Student: What are we working with?

Tutor: The target is Multidrug-efflux transporter 1 regulator, from Eubacteriales. Everything said here about structure and binding is computed, not measured in a laboratory.

Target sequence: MENSRILTAGEFAKIVGVTKHTLFHYDEIGLFRPEKKGENGYRYYSMAQIEVFDVIYTLKDLDMPLSEIREYLDRRSPGTLLELLDKEQQIVEQKEKRLKRTKEWIIGKRKLIKETETIDTEAVELLEMPAVYEVSVRVDTADEKIWAMETGRLLDMCDSFGIKGVRGIGYMQPLDCIKEGLYNSYEKAYVVTERNIPGAGCVKRPAGTYLAAYHVGHWQTLNEAYERMLAYAESAGLTLCGGCYEDYQLDGLTQKTEEEYVTRVSCRIDGAGGGCR

Starting binder sequence: GKKHLRRILKSYLRLGSIINRFGLDYGGPRAIKASAAYADFLAKMAALAKQIDAIDDTPENLKAIGKALDDALNEYVDNHLAIFADLDDDDQ

Folding the sequences together gives this model.
């Protein structure tokens, strides 16, 4: 037995948790109409319509567009609902993956910023670094057009695989060039990820002891950090090998000018019994 | 018959659960009052369920319980609306 009580639009809105505007819009587009309209034009709803509205609410909670909800309701059946739920499950699963990646980025970025607060940027450090993975492209040195194209391709690859770089884009140059005072001989651009991502073509950066120096300033003056790193290696009797990695500590996300950027330059120390590059 | 009353009782319990869910969306002291109104409604519906099981299947008894079911639901709706009486469209 249906309760015969009739509700005004204001009363119905307070019961189902929407605005009168929402009810008027749903009426206008034919999604959910009042039980009757009075001669005064006022909308009246029945108690039974609470349950009907709950169906619409449930489908809206799945982020269905209103037009799709209306189409489904016109042809509702167990079979059409199963098709709809399969589609919505795939959409929800992709959103979960995005949220998980966003959460991991937030955690990593917070850690990076906090670590940077305690760094003596004038110091040269020995760092024990774990292996990490890189999605990378080859860059060819000073050709701005190739550089822009390849860094664009790197970002497209990262977007396709859902890779969010905590440090943004990093760059690597050969140690031999740095030793010769050549500070603009880049070999690759990369985004660091802590996991191997199947299908992304990740390359592993080896674990080991690294010598690191920090630069506060524009990238054009990175030679200052390299000079400190090389001087330290000489005075400490350390042999460097492999590539020189340039990874942001602080970039445009936090710093108003490039003169405030903080970049870590690092290079592996040879002599641990493993082959360097 | 009794079968019809049990169907009405189930329908009203479903309506009550929907009303309670929407009422809780506002949170705070209003959600506490809405939960209390719902608990009172559930208690009345439980008592009426026992009465349906216990009574003789006479027209007078069936009509009296049908009215009590309507009264319980209407009272719950009134209490719910009163909790939100000063809420207008701008408060949402």
């Amino acid at each position: 037995m249906e309760n015969s009580r009739i509700l005004t639009a204001g009363e119905f809105a307070k019961i189902v948790g929407v605005t009168k505007h929402t009810l008027f819009h749903y009426d206008e587009i034919g999604l959910f109409r009042p039980e009757k309209k009075g001669e005064n034009g006022y909308r009246y709803y029945s108690m039974a319509q609470i349950e009907v509205f709950d169906v619409i609410y449930t489908l809206k909670d799945l982020d269905m567009p209103l037009s799709e909800i209306r189409e489904y309701l016109d042809r509702r059946s167990p079979g059409t609902l199963l098709e709809l739920l399969d589609k919505e499950q795939q959409i929800v699963e992709q959103k979960e993956k995005r949220l998980k990646r966003t959460k991991e980025w937030i955690i990593g970025k917070r850690k990076l910023i906090k670590e940077t607060e305690t760094i003596d940027t004038e110091a040269v450090e020995l760092l024990e670094m774990p292996a990490v993975y890189e999605v990378s492209v080859r860059v060819d040195t000073a050709d701005e057009k190739i550089w822009a194209m390849e860094t664009g391709r790197l970002l497209d690859m990262c977007d396709s695989f859902g890779i969010k770089g905590v440090r943004g884009i990093g760059y690597m140059q050969p140690l031999d060039c740095i030793k010769e005072g050549l500070y603009n001989s880049y070999e690759k651009a990369y985004v660091v990820t802590e996991r191997n991502i199947p299908g992304a073509g990740c390359v592993k950066r080896p674990a080991g002891t690294y010598l690191a120096a920090y630069h506060v300033g524009h990238w054009q003056t990175l030679n200052e950090a390299y000079e400190r790193m090389l001087a330290y290696a000489e005075s400490a009797g350390l042999t460097l090998c492999g590539g020189c990695y340039e990874d942001y500590q602080l970039d445009g996300l936090t710093q108003k000018t490039e003169e405030e950027y903080v970049t870590r330059v690092s290079c592996r120390i040879d002599g641990a019994g493993g082959g360097c590059r | 018959g009794k079968k019809h009353l049990r169907r009405i009782l189930k329908s009203y319990l479903r309506l009550g659960s929907i009303i309670n869910r929407f009422g809780l969306d506002y949170g705070g002291p209003r959600a506490i009052k809405a939960s209390a109104a719902y608990a009172d409604f559930l208690a009345k519906m439980a008592a009426l369920a026992k009465q349906i099981d216990a009574i003789d299947d006479t027209p007078e008894n069936l009509k009296a319980i049908g009215k009590a079911l309507d009264d319980a639901l209407n009272e719950y709706v009134d209490n719910h609306l009163a909790i939100f009486a000063d809420l207008d469209d701008d408060d949402q």

Student: The first design makes two swaps in the binder's helix 3: leucine 73 to valine and leucine 81 to glutamate. How does it fare against the template?

Tutor: It is predicted to destabilize the complex badly, so the template stays. In the template, Leu73 packs on target Asn3 and Met47, and Leu81 on target Glu11 and Ile15. The new design has no reliable pose, so its contacts can't be read. One inference is that a charged side chain suits poorly the spot beside greasy Ile15.

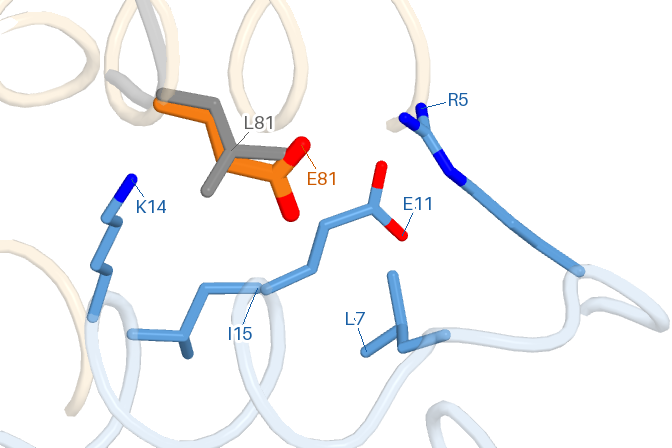
Leucine 81 to glutamate, laid onto the earlier design's pose, with the old side chain gray, the new one orange and target residues including Glu11, Lys14 and Ile15 blue. Throughout, dashed lines are the polar contacts of just the one model drawn; a bond that most other predictions lack is treated as absent in the text.

Student: Next, leucine 73 to isoleucine, with leucine 87 to lysine in the loop after helix 3?

Tutor: Predicted affinity is essentially unchanged, and the template is kept. Ile73 only grazes target Asn3 and Met47, and residue 87 has little contact either way. Elsewhere, Leu15 picks up target Met47 while Phe22 loses Ile15. Isoleucine is as greasy as leucine, which may be why the swap is tolerated.

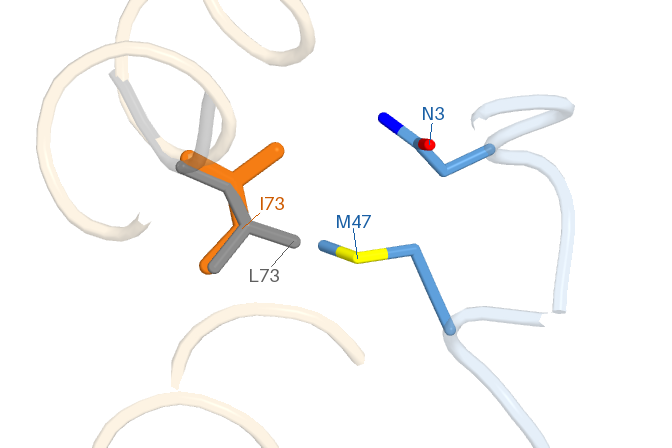
Leucine 73 to isoleucine, with target Asn3 and Met47.

Student: Now two swaps in helix 1: tyrosine 12 to leucine and isoleucine 18 to asparagine?

Tutor: This design is inferior by the score and is dropped. Tyr12's side chain hydrogen-bonds to the backbone of target Met1 and Asn3; Leu12 makes no lasting contact. Ile18 packs on target Ile50, Glu51 and Asp54, which Asn18 hardly reaches. Leucine cannot hydrogen-bond through its side chain, a plausible part of the loss, though the two swaps aren't separated.

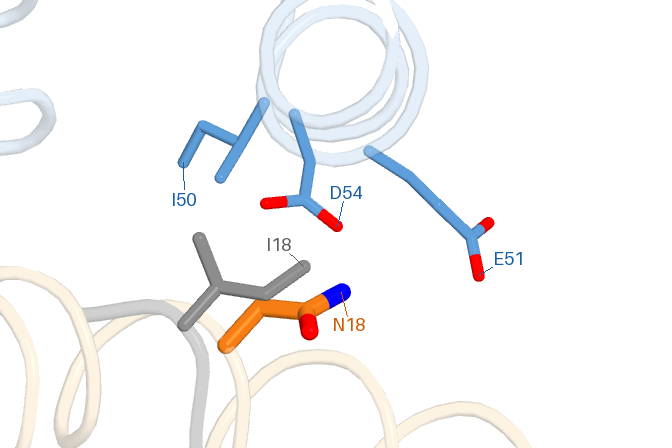
Isoleucine 18 to asparagine, with target Ile50, Glu51 and Asp54.

Student: What about leucine 81 to phenylalanine with glutamine 92 to methionine, at the chain's end?

Tutor: The modelled interaction gets weaker, so neither swap is kept. Phe81 trades target Ile15 for Lys14 while holding Glu11. Met92 leaves target Thr19 for Lys14, Gly17 and Val18. The binder also shifts, and Val77 loses target Arg5. Phenylalanine's bulk may fit poorly where leucine sat.

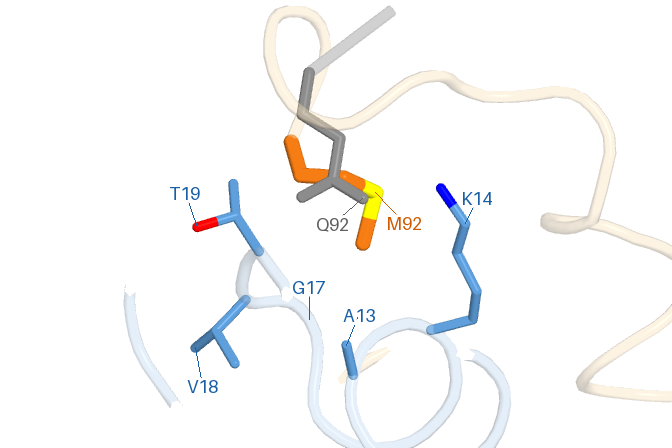
Glutamine 92 to methionine, with target Ala13, Lys14, Gly17, Val18 and Thr19.

Student: Three together: leucine 15 to valine in helix 1, valine 77 to alanine in helix 3, and aspartate 89 to glutamate in the end loop?

Tutor: Predicted affinity falls, and the template stands. Glu89 does gain a salt bridge with target Lys20, where Asp89 made only slight contact. Val15 still packs on target Ile50, but Ala77 keeps Met47 and loses Arg5. Both trimmed side chains offer less greasy surface, which may outweigh the new salt bridge.

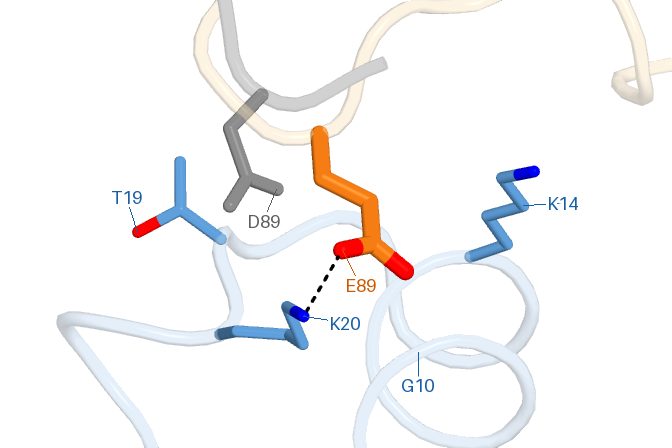
Aspartate 89 to glutamate, with target Gly10, Lys14, Thr19 and Lys20.

Student: And isoleucine 8 to valine and tyrosine 26 to phenylalanine, both in helix 1, plus valine 77 to alanine again?

Tutor: The complex is predicted to be much less stable, and the template is unchanged. There, Ile8 packs on target Met1, Val77 on Arg5 and Met47, and Tyr26 just brushes Gly17. No trustworthy pose emerges for the new design, so its contacts can't explain the drop. Lost greasy bulk at 8 and 77 is one possibility.

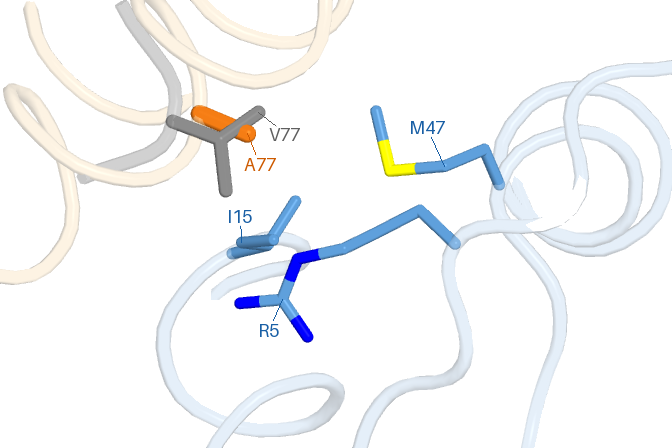
Valine 77 to alanine, with target Arg5, Ile15 and Met47.

Student: Isoleucine 18 to leucine, leucine 81 to arginine and phenylalanine 84 to leucine?

Tutor: By the score this is far inferior, and all three are discarded. Ile18 and Leu81 have the contacts already described, and Phe84, in helix 3, lightly touches target Lys14. Again the model settles on no dependable pose. Arginine brings charge to the greasy contact with target Ile15, a likely problem, but the trio can't be untangled.

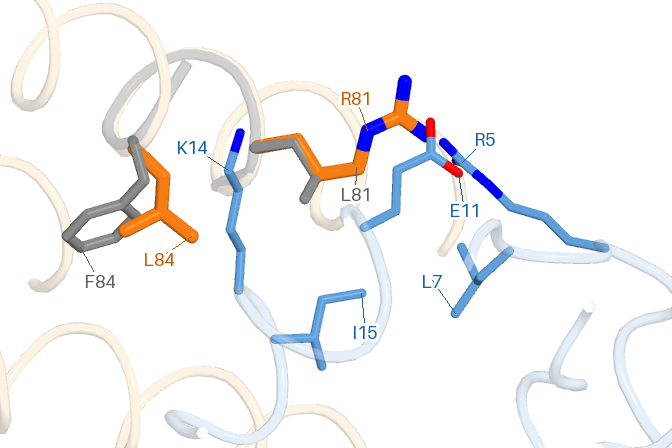
Leucine 81 to arginine and phenylalanine 84 to leucine, laid onto the earlier design's pose, with target Glu11, Lys14 and Ile15 among the residues drawn.

Student: Isoleucine 8 to glutamate, leucine 15 to phenylalanine and aspartate 89 to tyrosine?

Tutor: Predicted affinity decreases, so the template remains. Glu8 moves from target Met1 to Glu2, Phe15 swaps Ile50 for Met1 and Glu51, and Tyr89 loses the slight touch on Thr19 and Lys20. Placing Glu8 against Glu2 sets two negative charges together, which probably doesn't help.

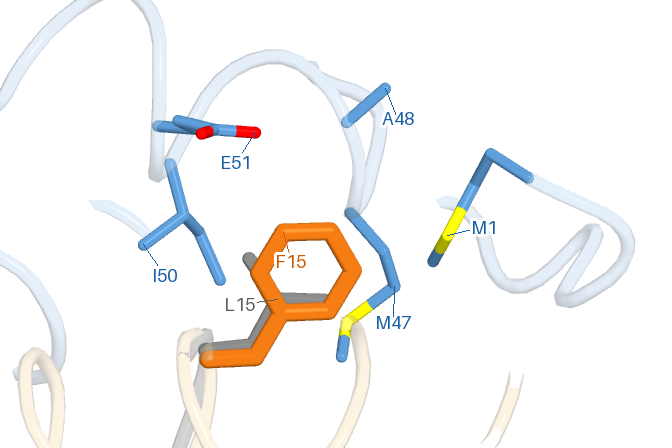
Leucine 15 to phenylalanine, with target Met1, Met47, Ala48, Ile50 and Glu51.

Student: Histidine 4 to arginine and aspartate 25 to asparagine, at either end of helix 1?

Tutor: This design is superior by the score, and both swaps enter the template. His4 packs on target Met1; Arg4 forms a salt bridge with target Glu2. Asp25 barely meets target Tyr57, while Asn25 hydrogen-bonds to it. Opposite charges at Arg4 and Glu2 may help, but the two swaps share the credit.

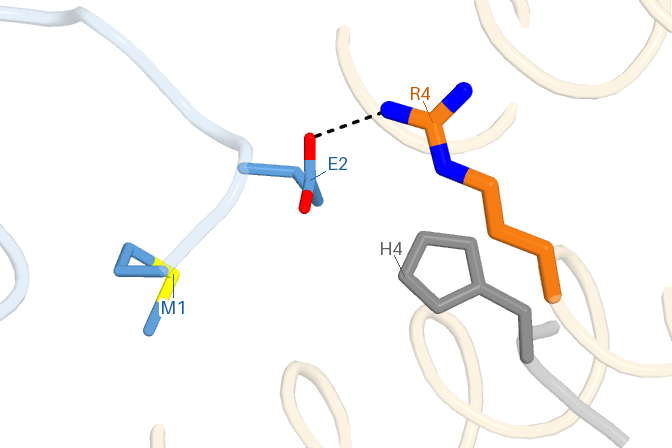
Histidine 4 to arginine, with target Met1 and Glu2.

Student: From that new template, isoleucine 18 to tyrosine, aspartate 70 to threonine and histidine 80 to isoleucine?

Tutor: The modelled interaction becomes far weaker, and the swaps are rejected. Yet Tyr18 still packs on target Glu51 and Asp54, and residues 70 and 80, both in helix 3, keep their faint touches on Asn3 and Ile15. These contacts don't explain the result.

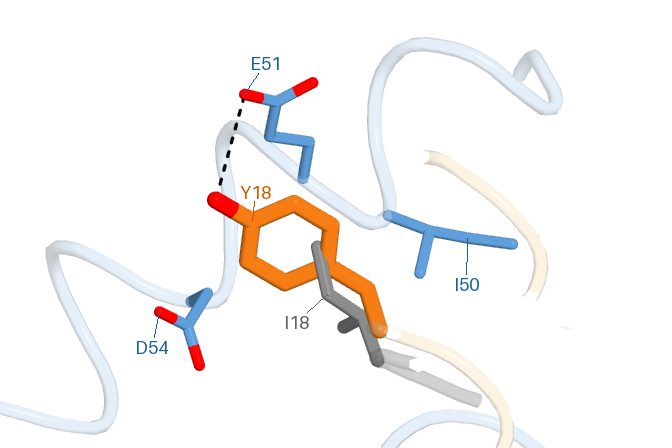
Isoleucine 18 to tyrosine, with target Ile50, Glu51 and Asp54.

Student: Isoleucine 8 to tyrosine with leucine 73 to asparagine?

Tutor: It is predicted to destabilize the complex, so neither swap is adopted. Tyr8 leaves target Glu2 for Met1, and Asn73 loses Asn3 and only skims Met47. Arg4's salt bridge and Tyr12's and Asn74's hydrogen bonds to Asn3 also go. Polar asparagine is probably a poor partner for greasy Met47.

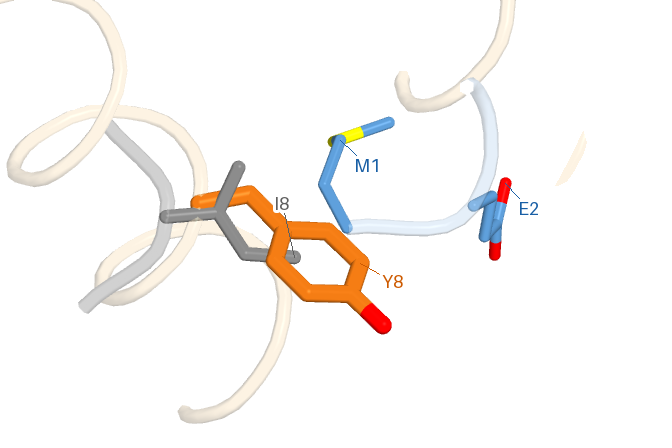
Isoleucine 8 to tyrosine, with target Met1 and Glu2.

Student: Arginine 21 to glutamate, tyrosine 26 to phenylalanine and leucine 73 to lysine?

Tutor: Predicted affinity falls steeply, and the template holds. Arg21's salt bridge with target Asp54 vanishes. Phe26 still packs on target Gly17 but loses Tyr26's hydrogen bond to the backbone of Lys14. Lys73 just touches Asn3 and Arg5. Glutamate near Asp54 would put like charges together, a likely contributor.

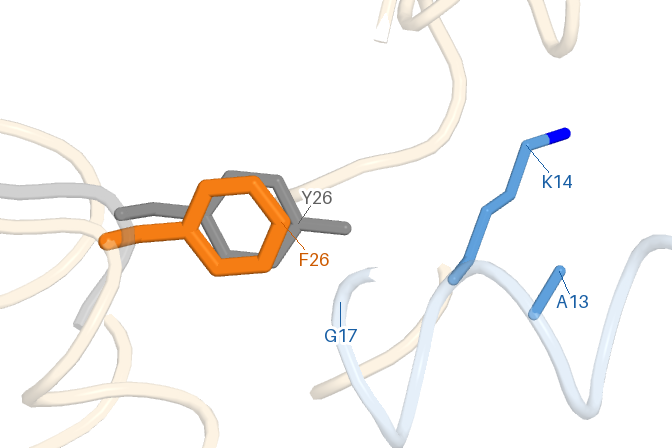
Tyrosine 26 to phenylalanine, with target Ala13, Lys14 and Gly17.

Student: Leucine 73 to glutamine, asparagine 74 to glycine and aspartate 88 to alanine?

Tutor: This one is inferior by the score and goes no further. Gln73 hydrogen-bonds to target Asn3 and still packs on Met47. Gly74 keeps its backbone hydrogen bond to Arg5 but loses the one to Asn3; residue 88, in the end loop, touches nothing before or after. Glycine, lacking a side chain, can't replace that lost bond, which may matter.

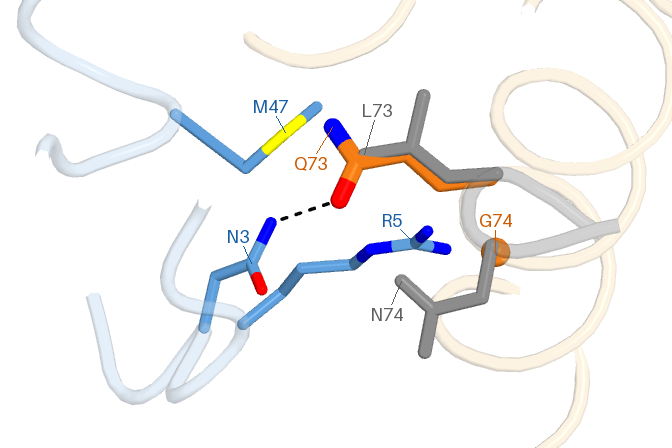
Leucine 73 to glutamine and asparagine 74 to glycine, with target Asn3, Arg5 and Met47.

Student: Alanine 34 to valine and alanine 37 to valine in helix 2, with aspartate 57 to glutamate in a loop?

Tutor: The complex is predicted to be more stable, and all three swaps join the template. None of these positions touches the target before or after, so contacts don't explain the gain. An effect on the binder's own fold is possible, but unproven.

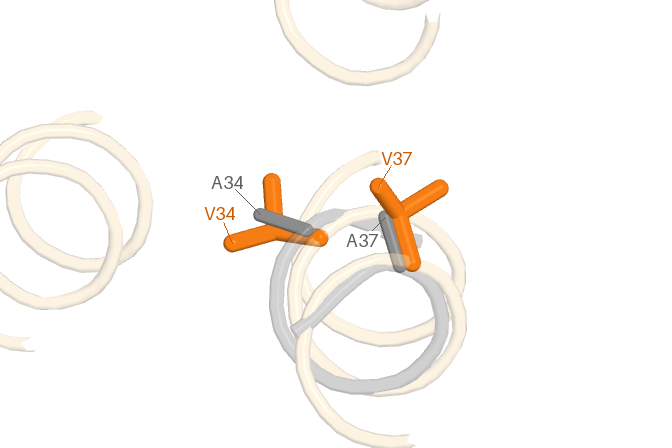
Alanine 34 to valine and alanine 37 to valine, with no target residue close enough to be drawn.

Student: And phenylalanine 22 to histidine with valine 77 to glutamine?

Tutor: Predicted affinity drops sharply, leaving the template as it was. His22 keeps target Val16 and Tyr57 and gains hydrogen bonds to Asp54 and Val16's backbone. Gln77 hydrogen-bonds to Arg5 and still packs on Met47. Leu15 loses Met47. Perhaps the added polarity costs more than the new bonds return.

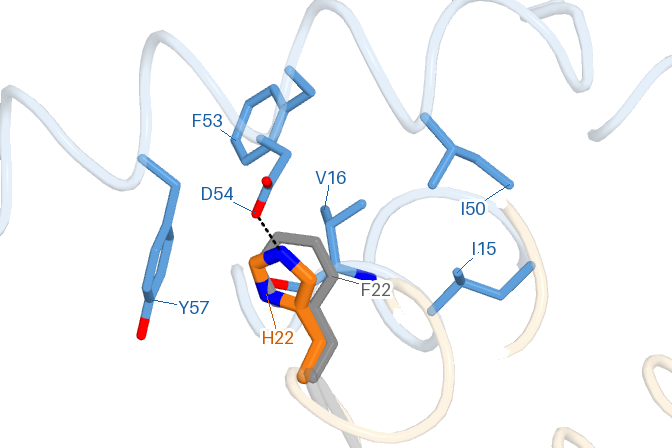
Phenylalanine 22 to histidine, with target Ile15, Val16, Ile50, Phe53, Asp54 and Tyr57.

Student: So which design is best overall?

Tutor: The template carrying arginine 4, asparagine 25, valine 34, valine 37 and glutamate 57. It is predicted to bind far more strongly than the starting design.

Final binder sequence: GKKRLRRILKSYLRLGSIINRFGLNYGGPRAIKVSAVYADFLAKMAALAKQIDAIDETPENLKAIGKALDDALNEYVDNHLAIFADLDDDDQ

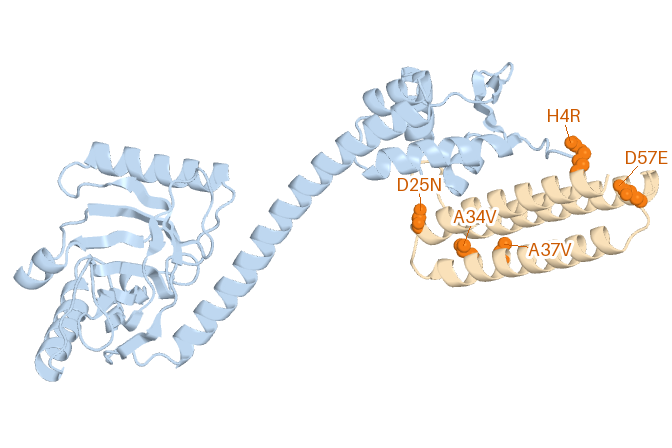
The whole final complex, target pale blue and binder pale orange, with side chains that differ from the start as orange spheres.

Student: What does this target want from a binder?

Tutor: The predictions favor a greasy stripe on helices 1 and 3, edged with polar and charged groups. Leu15, Ile18 and Phe22 cover target Met47, Ile50 and the Val16–Tyr57 area; Leu73, Val77 and Leu81 cover Met47 and Ile15. At 73, isoleucine looks tolerable, while asparagine, glutamine and lysine all appear in weaker designs. At 81, glutamate, arginine and phenylalanine do too, so medium-sized and uncharged seems best.

Around that stripe, the predictions favor positive charge facing target acids, as with Arg21 at Asp54 and Arg14 at Glu51, and negative charge facing target bases, as with Asp78 at Arg5 and Asp89 at Lys20. They also favor keeping the hydrogen-bonding side chains of Tyr12, Tyr26 and Asn74, and Asn25 beside Tyr57. Arg4's pairing with Glu2 is less certain, since it is absent from the final modelled interface.

What to avoid is like charges face to face, polar replacements in the greasy stripe, and trusting a new contact by itself: several weaker designs gain one. Nearly every swap was tried in company, so these lessons about single positions remain tentative.